Student: The target is phosphinothricin N-acetyltransferase, or possibly one domain of it: MGKQLLEAIIKESEAKGFWTLTAGIFPENIPSLRLHQSVGFRKVGIRQRIGKLNGVWRDVILLERRSQIVGID

The starting design is a 77-residue minibinder: RPRPEAVAAFPPDDPSLAYLLYVEDGRYRAVEFDARTGTARDRRISRDELRRILRRSGQEHMMPSMERALAASDAAQ

Backbone model:
Amino acid sequence: MGKQLLEAIIKESEAKGFWTLTAGIFPENIPSLRLHQSVGFRKVGIRQRIGKLNGVWRDVILLERRSQIVGID
Amino acid sequence: RPRPEAVAAFPPDDPSLAYLLYVEDGRYRAVEFDARTGTARDRRISRDELRRILRRSGQEHMMPSMERALAASDAAQ
């Protein structure tokens, strides 16, 4: 389910000419982290206590995907 | 014209929706993907709407990055 949407976002991002796609994911969301990494996102860092969820400040894992077809010339 | 990145956003309260958030020509834009209908709609959005989408997705911390991208887009024009 979420993989189809993520792949559609990737395809659209590349069609629009973006060579980098960024996502911020809470560390406890293991399924989303695994899904993003399975399609080429990599963890680039942790932003400490910058996301707020249900009234609580949480760390956010910053992920990036570098396109292998856009911005290669 | 700088085009370094776009932001993916997934609202946890509706797993059928996803957004590609980006800047083009000095304006915020969003592509809304709806898995139930199989549609994608690309439209201009306001700064307030961008913040609402990001907040809904737990990613309001990305607002400064989007604002920097907007400023860079304006400077390039």
């Amino acid at each position: 389910m979420g993989k189809q949407l993520l792949e559609a976002i990737i395809k659209e991002s590349e069609a629009k000419g973006f060579w980098t796609l960024t996502a911020g994911i809470f560390p406890e969301n293991i399924p989303s982290l695994r899904l993003h990494q399975s399609v080429g996102f990599r963890k680039v860092g942790i932003r400490q206590r910058i996301g707020k969820l249900n009234g609580v400040w949480r760390d956010v894992i910053l992920l990036e995907r570098r396109s292998q077809i856009v911005g290669i010339d | 014209r700088p085009r370094p990145e776009a932001v993916a956003a997934f609202p946890p309260d509706d797993p059928s929706l996803a957004y590609l958030l980006y800047v083009e020509d000095g304006r915020y834009r969003a592509v809304e993907f709806d898995a139930r209908t199989g549609t994608a709609r690309d439209r201009r959005i306001s700064r307030d709407e961008l913040r609402r989408i990001l907040r809904r997705s737990g990613q309001e911390h990305m607002m400064p990055s989007m604002e920097r991208a907007l400023a860079a887009s304006d400077a390039a024009q």

Where do they meet?

Tutor: Binder residues 3 to 8 run alongside the target strand at T20 to T22, forming backbone hydrogen bonds. The binder's sheet, including A18, L20 and F33, covers the target helix from L5 to K16, while binder H61 rests on target I50 and V60. All structures here are modeled, so every effect on binding is a prediction, not a measurement.

Student: What does F10S do?

Tutor: It scores above the starting design and becomes the baseline. The loop phenylalanine lies against target L6, I9 and H36, whereas serine makes no lasting contact. Elsewhere, binder Q59 gains a hydrogen bond to the backbone of target G24. Perhaps removing the ring lets the binder settle differently.

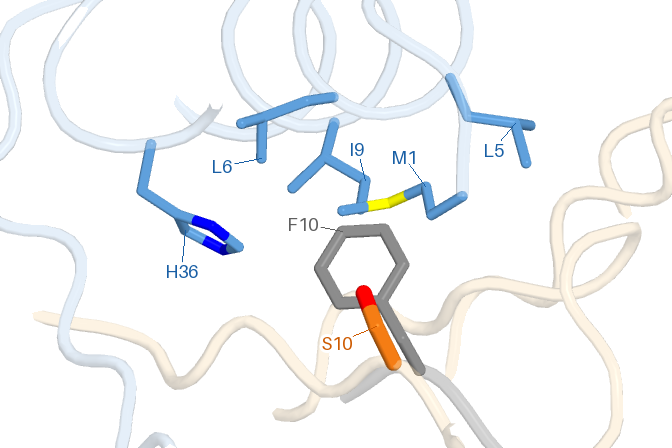
F10S near target L6, I9 and H36, with the old side chain gray, the new one orange and target residues blue. Throughout, dashed lines are the polar contacts of just the one model drawn; the text counts only contacts that most of the models share.

Student: And A18L/Y22F?

Tutor: That variant scores far below the baseline. Alanine 18 touches target L5 and I9, and leucine reaches L6 too. Phenylalanine 22 stays against target K16 and F18 but lacks the hydroxyl that bonds to K16. Binder Q59 also loses its new hydrogen bond. Crowding at 18 is plausible, though this pair cannot separate the causes.

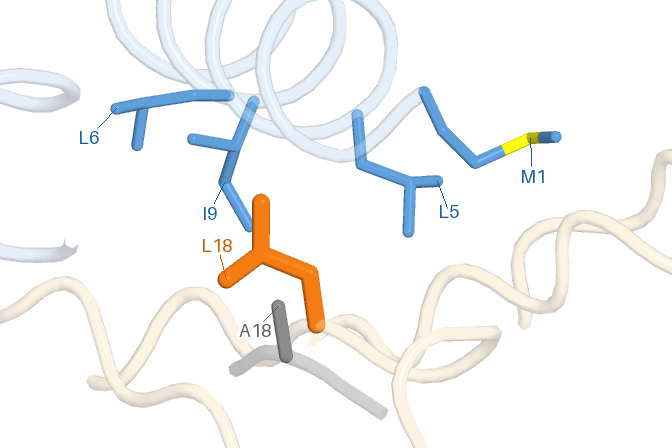
A18L beside target L5, L6 and I9.

Student: How about P4S/P15K/A18K?

Tutor: By the score, it is far inferior. Serine 4 gives up proline's contact with target W19 and its backbone bond to T20, and lysine 15 only grazes target L5. Lysine 18 puts a charge beside the target's hydrophobic L5 and I9, and the binder's Q59 bond disappears. Any of these could contribute.

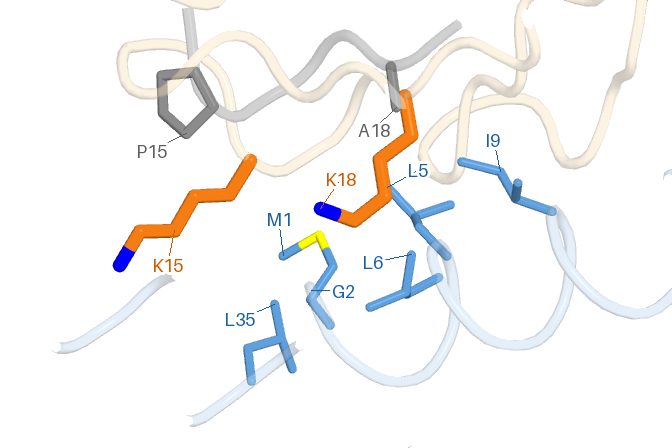
A18K and P15K near target G2, L5 and I9.

Student: Does Q59E change anything?

Tutor: It scores about level, so the baseline stays. Glutamate, like glutamine, touches target G24 and bonds to its backbone. This helix position seems to tolerate a negative charge.

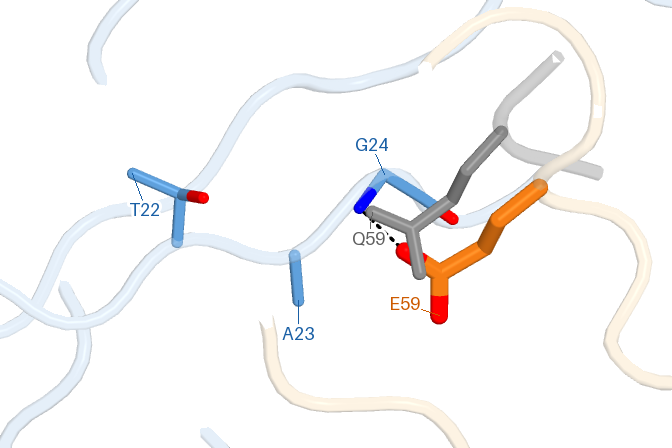
Q59E beside target A23 and G24.

Student: What about A18M alone?

Tutor: It scores below the baseline. Methionine adds target L6 to alanine's contacts with L5 and I9, but binder Q59 again loses its bond to target G24. I infer that a longer side chain here, even a flexible hydrophobic one, nudges the binder out of position.

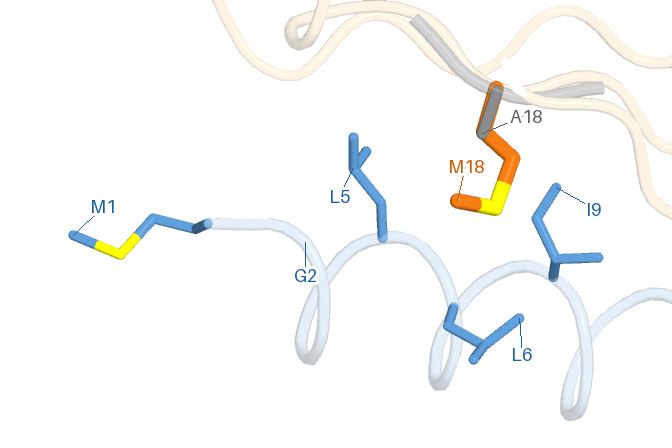
A18M against target L5, L6 and I9.

Student: What comes of V7I/P12L?

Tutor: This variant is superior by the score, and both mutations carry forward. Isoleucine 7, like valine, only brushes target L21 and T22. Proline 12 has no stable partner, but leucine reaches target F26, and binder A18 picks up target M1. Covering an aromatic ring with leucine is a reasonable explanation, although neither mutation is tested alone.

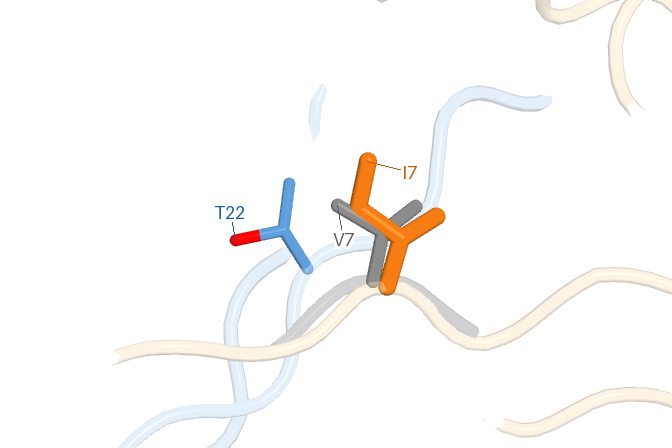
V7I near target T22.

Student: And L17F/D42W?

Tutor: It scores far below the new baseline. Either residue at 17 hardly meets target L5. Aspartate 42 forms a salt bridge with target K16 while sitting near the like-charged E12. Tryptophan lies against both but cannot pair charges. Losing that bridge may be costly, or the added bulk may be, despite an extra hydrogen bond from binder A6 to target T22.

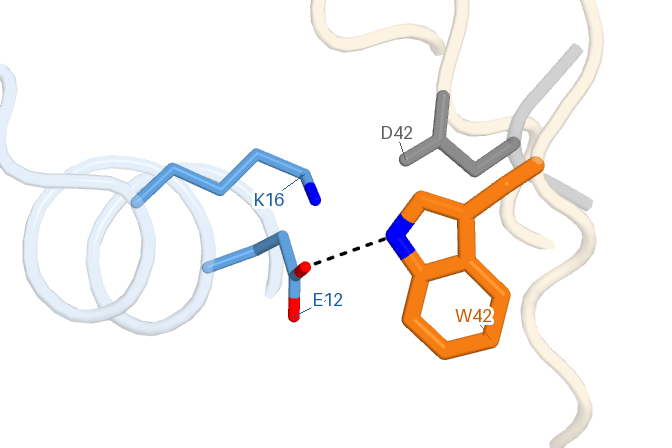
D42W beside target E12 and K16.

Student: How does A18E/L20F/Y22F fare?

Tutor: It is far inferior by the score. No reliable binding arrangement emerges, so the new contacts are unknown. The original residues line the target helix, with binder L20 on target I9, E12 and S13. A buried charge at 18 or a ring at 20 could disrupt that fit.

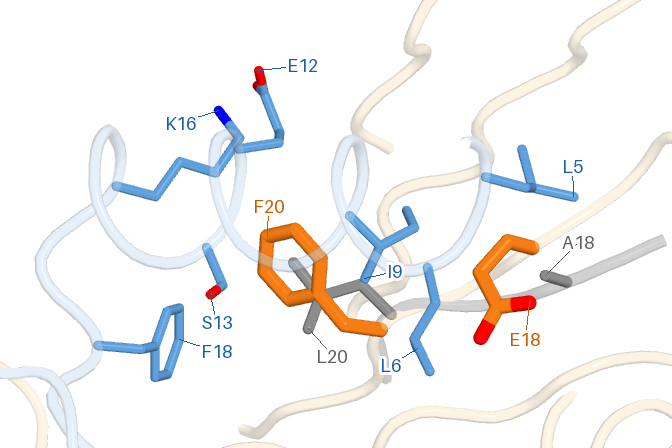
L20F and A18E in an uncertain model, near target L5, I9, E12 and S13.

Student: What about S65P?

Tutor: The score is essentially unchanged, and serine stays. Neither residue holds a contact with the target. Proline often disturbs helices, but no penalty shows in this one.

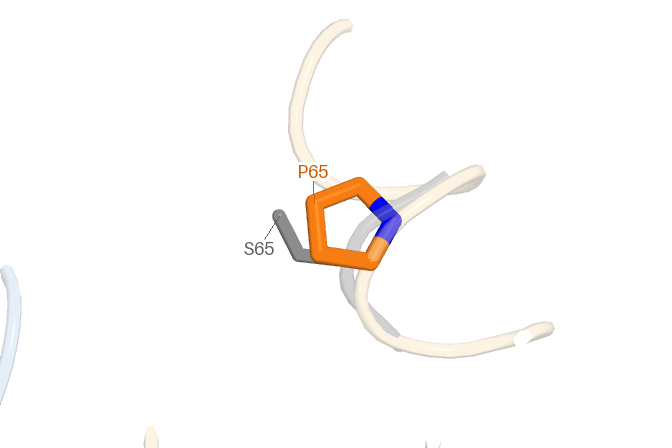
S65P, with no target residue close enough to draw.

Student: And E5Q/L12F/F33M?

Tutor: This one scores below the baseline. Glutamate 5 touches target T20 and hydrogen-bonds to T22, whereas glutamine barely reaches the target. Phenylalanine 12 adds target L53 to F26. Methionine 33 keeps the ring's partners, target A8, I9 and E12, but binder A8 loses target I9. Looser packing along the strand and helix may outweigh the added contact.

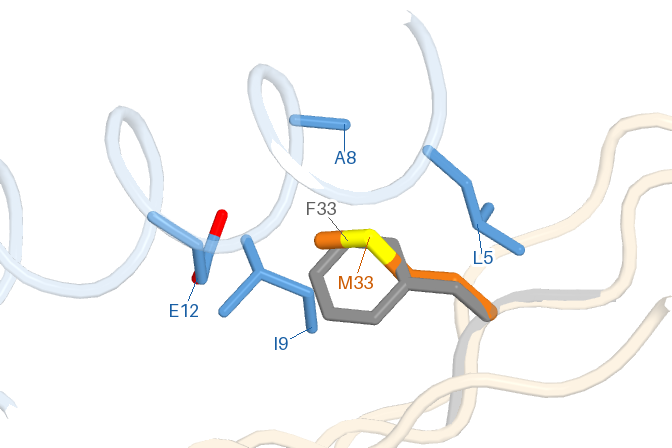
F33M over target A8, I9 and E12.

Student: What happens with P15L/S16V?

Tutor: It scores far below the baseline. Both loop positions only skim the start of the target, around L5, before and after, and binder R3 even gains a bond to the backbone of target K16. The contacts don't explain the drop; the loop's own shape may matter.

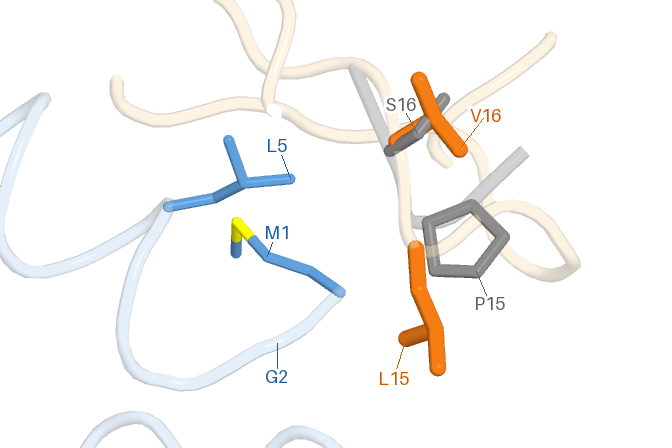
P15L and S16V near target M1, G2 and L5, with the old binder laid onto the new pose.

Student: And R3V?

Tutor: It roughly ties, leaving the baseline as it is. Here the loop arginine only brushes target W19 and valine has no regular partner, so there seems little to lose.

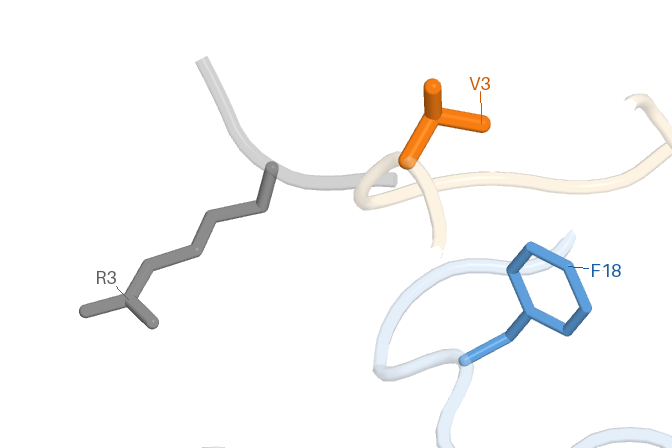
R3V near target F18, with the old binder laid onto the new pose.

Student: What does E5I/A6P/Q59L give?

Tutor: It scores above the baseline and replaces it. Isoleucine 5 trades the hydrogen bond to target T22 for packing across T20, L21 and T22. Proline 6 adds target L21 to F18 and retains the backbone bond to T22, though not the one to T20. Leucine 59 still touches target G24, without a hydrogen bond.

Binder R3 also bonds to the backbone of target K16, and binder A8 and L12 gain target L21 and L53, respectively, while binder P4 leaves target W19. Better hydrophobic coverage may be the benefit, but no single mutation can take the credit.

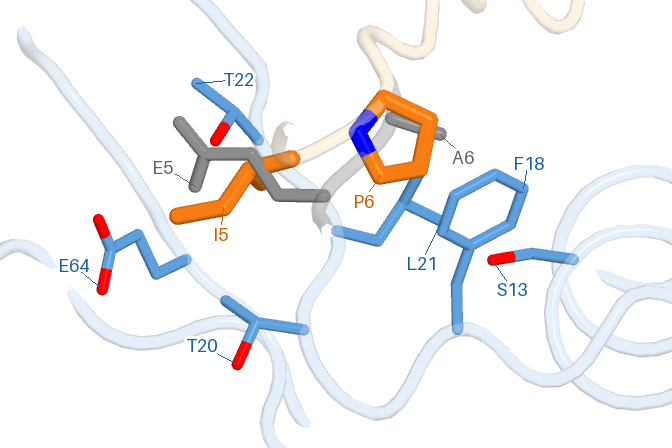
A6P and E5I along target F18, T20, L21 and T22.

Student: How about G58L?

Tutor: By the score, it is inferior. The loop glycine scarcely touches target F26, while leucine packs against F26 and L53. Binder L12 already covers both, so leucine may crowd it, or the turn may need glycine's flexibility.

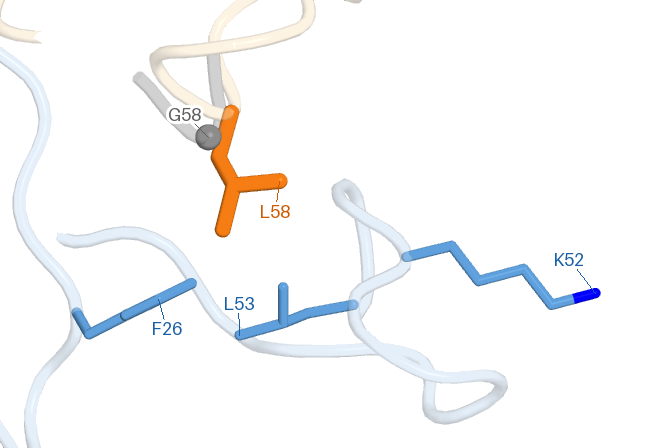
G58L beside target F26 and L53.

Student: And S16A?

Tutor: It scores on a par with the baseline and is not kept. Both small residues only graze target L5, so the hydroxyl appears dispensable.

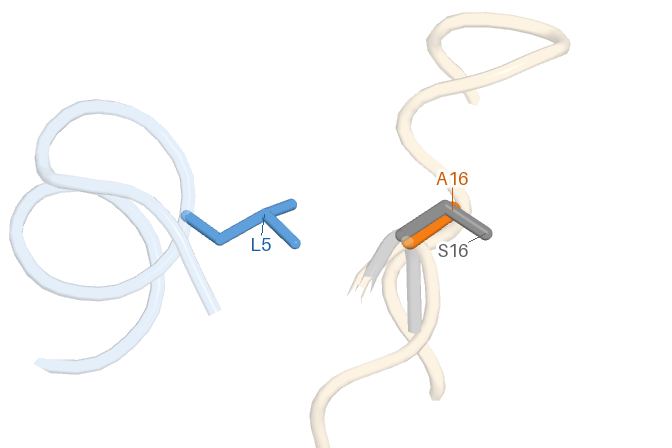
S16A near target L5.

Student: What about Y22M?

Tutor: The score hardly moves, and tyrosine stays. Methionine preserves the packing on target K16 and F18, although the hydrogen bond goes and binder L20 loses target K16. That suggests the hydroxyl is optional, and points toward A18L as the likelier trouble in A18L/Y22F.

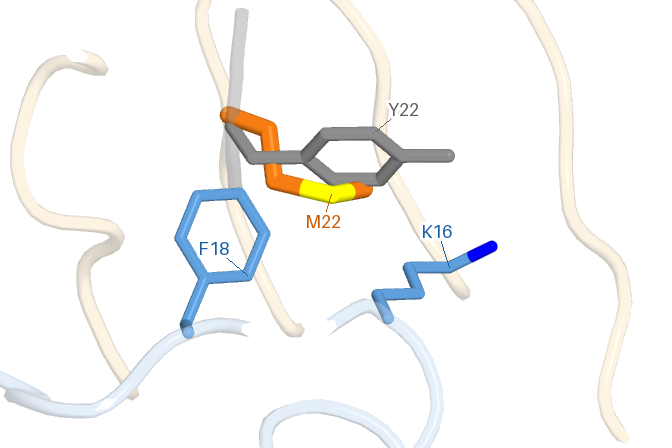
Y22M against target K16 and F18.

Student: And L17I?

Tutor: It scores much the same, so leucine remains. Both side chains make only marginal contact with target L5, and swapping these similar strand residues changes little.

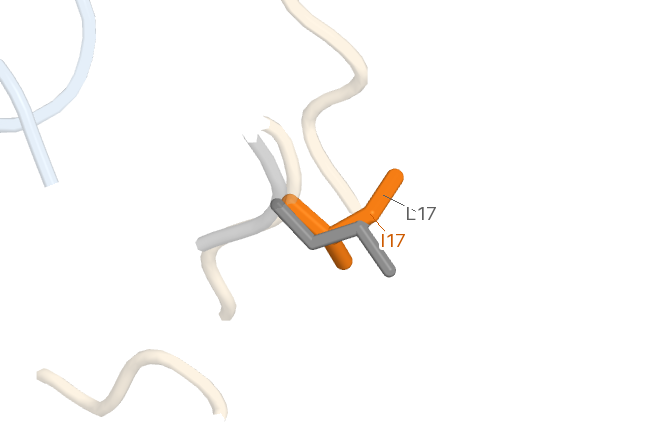
L17I, with no target residue near enough to show.

Student: What does L12K/L20Y do?

Tutor: It scores far below the baseline, and the binder has no dependable placement. Leucine 12 normally covers target F26 and L53, a poor setting for a charge. Leucine 20 fits among target I9, E12, S13 and K16. Both variants with a ring at 20 lose a clear pose, hinting at limited room, though both carry other mutations.

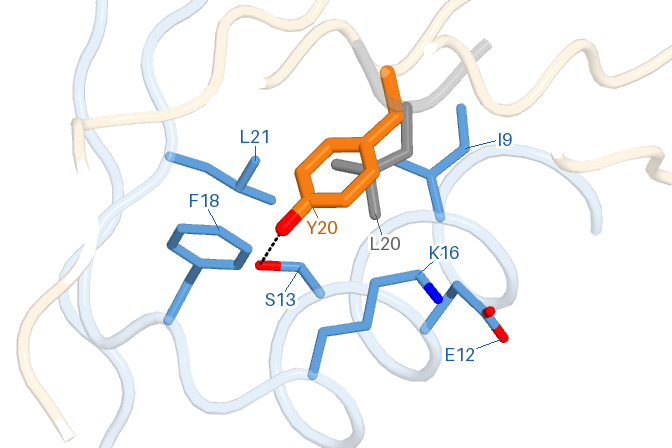
L20Y in an uncertain model, near target I9, E12, S13 and K16.

Student: What about P6A/S10F?

Tutor: Restoring those starting residues is inferior by the score. Alanine 6 loses target L21, and phenylalanine 10 exchanges serine's contact with target M1 for L6, I9 and H36. Binder P4 gains target F18, but binder R3 loses target K16 and F18, and binder I5 loses target T20. As with F10S, the ring's extra contacts seem to come at a cost elsewhere, though P6A may contribute.

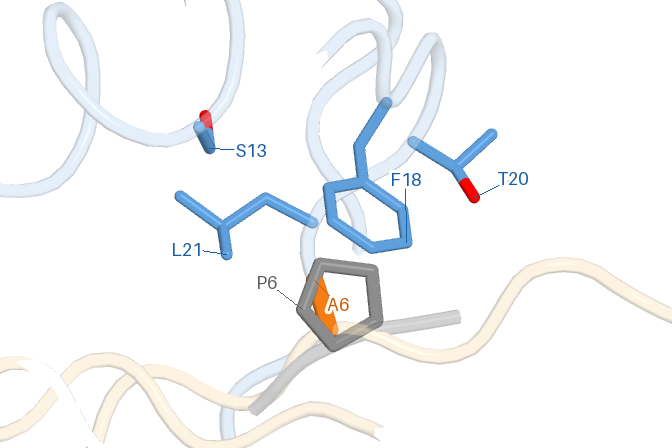
P6A near target F18, T20 and L21.

Student: Which design is best overall?

Tutor: The one carrying E5I/A6P/V7I/F10S/P12L/Q59L, which scores far above the start and has a confidently predicted interface: RPRPIPIAASPLDDPSLAYLLYVEDGRYRAVEFDARTGTARDRRISRDELRRILRRSGLEHMMPSMERALAASDAAQ

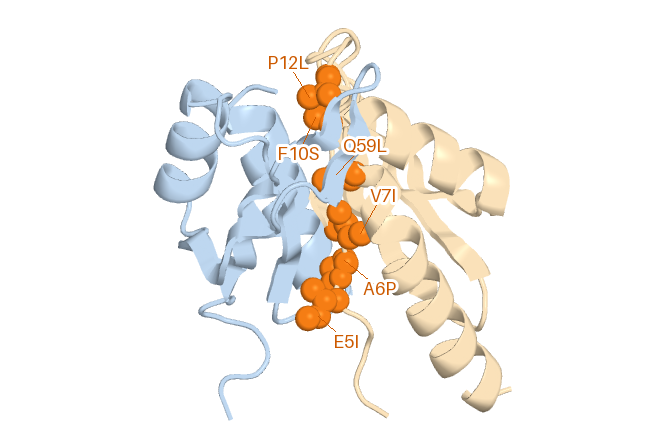
The final complex, with the target pale blue, the binder pale orange and side chains that differ from the start as orange spheres.

Student: So what does this target want from a binder?

Tutor: The predictions favor backbone pairing with target T22 through binder positions 6 and 8, with isoleucine 5 and proline 6 covering the neighboring T20, L21 and F18. Against the target helix, they favor a small alanine at 18, leucine at 20 and phenylalanine at 33. Target K16 is met by aspartate 42 and by either tyrosine or methionine at 22. Leucine 12 suits target F26 and L53, while binder L59 and H61 rest on target G24 and on I50 and V60, respectively.

The clearest things to avoid are larger side chains at 10, 18 and 58, which add contacts yet score lower. Evidence from combined mutations also argues against rings at 20, charges at 12 or 18, tryptophan at 42 and bulkier hydrophobic residues in the loop at 15 and 16.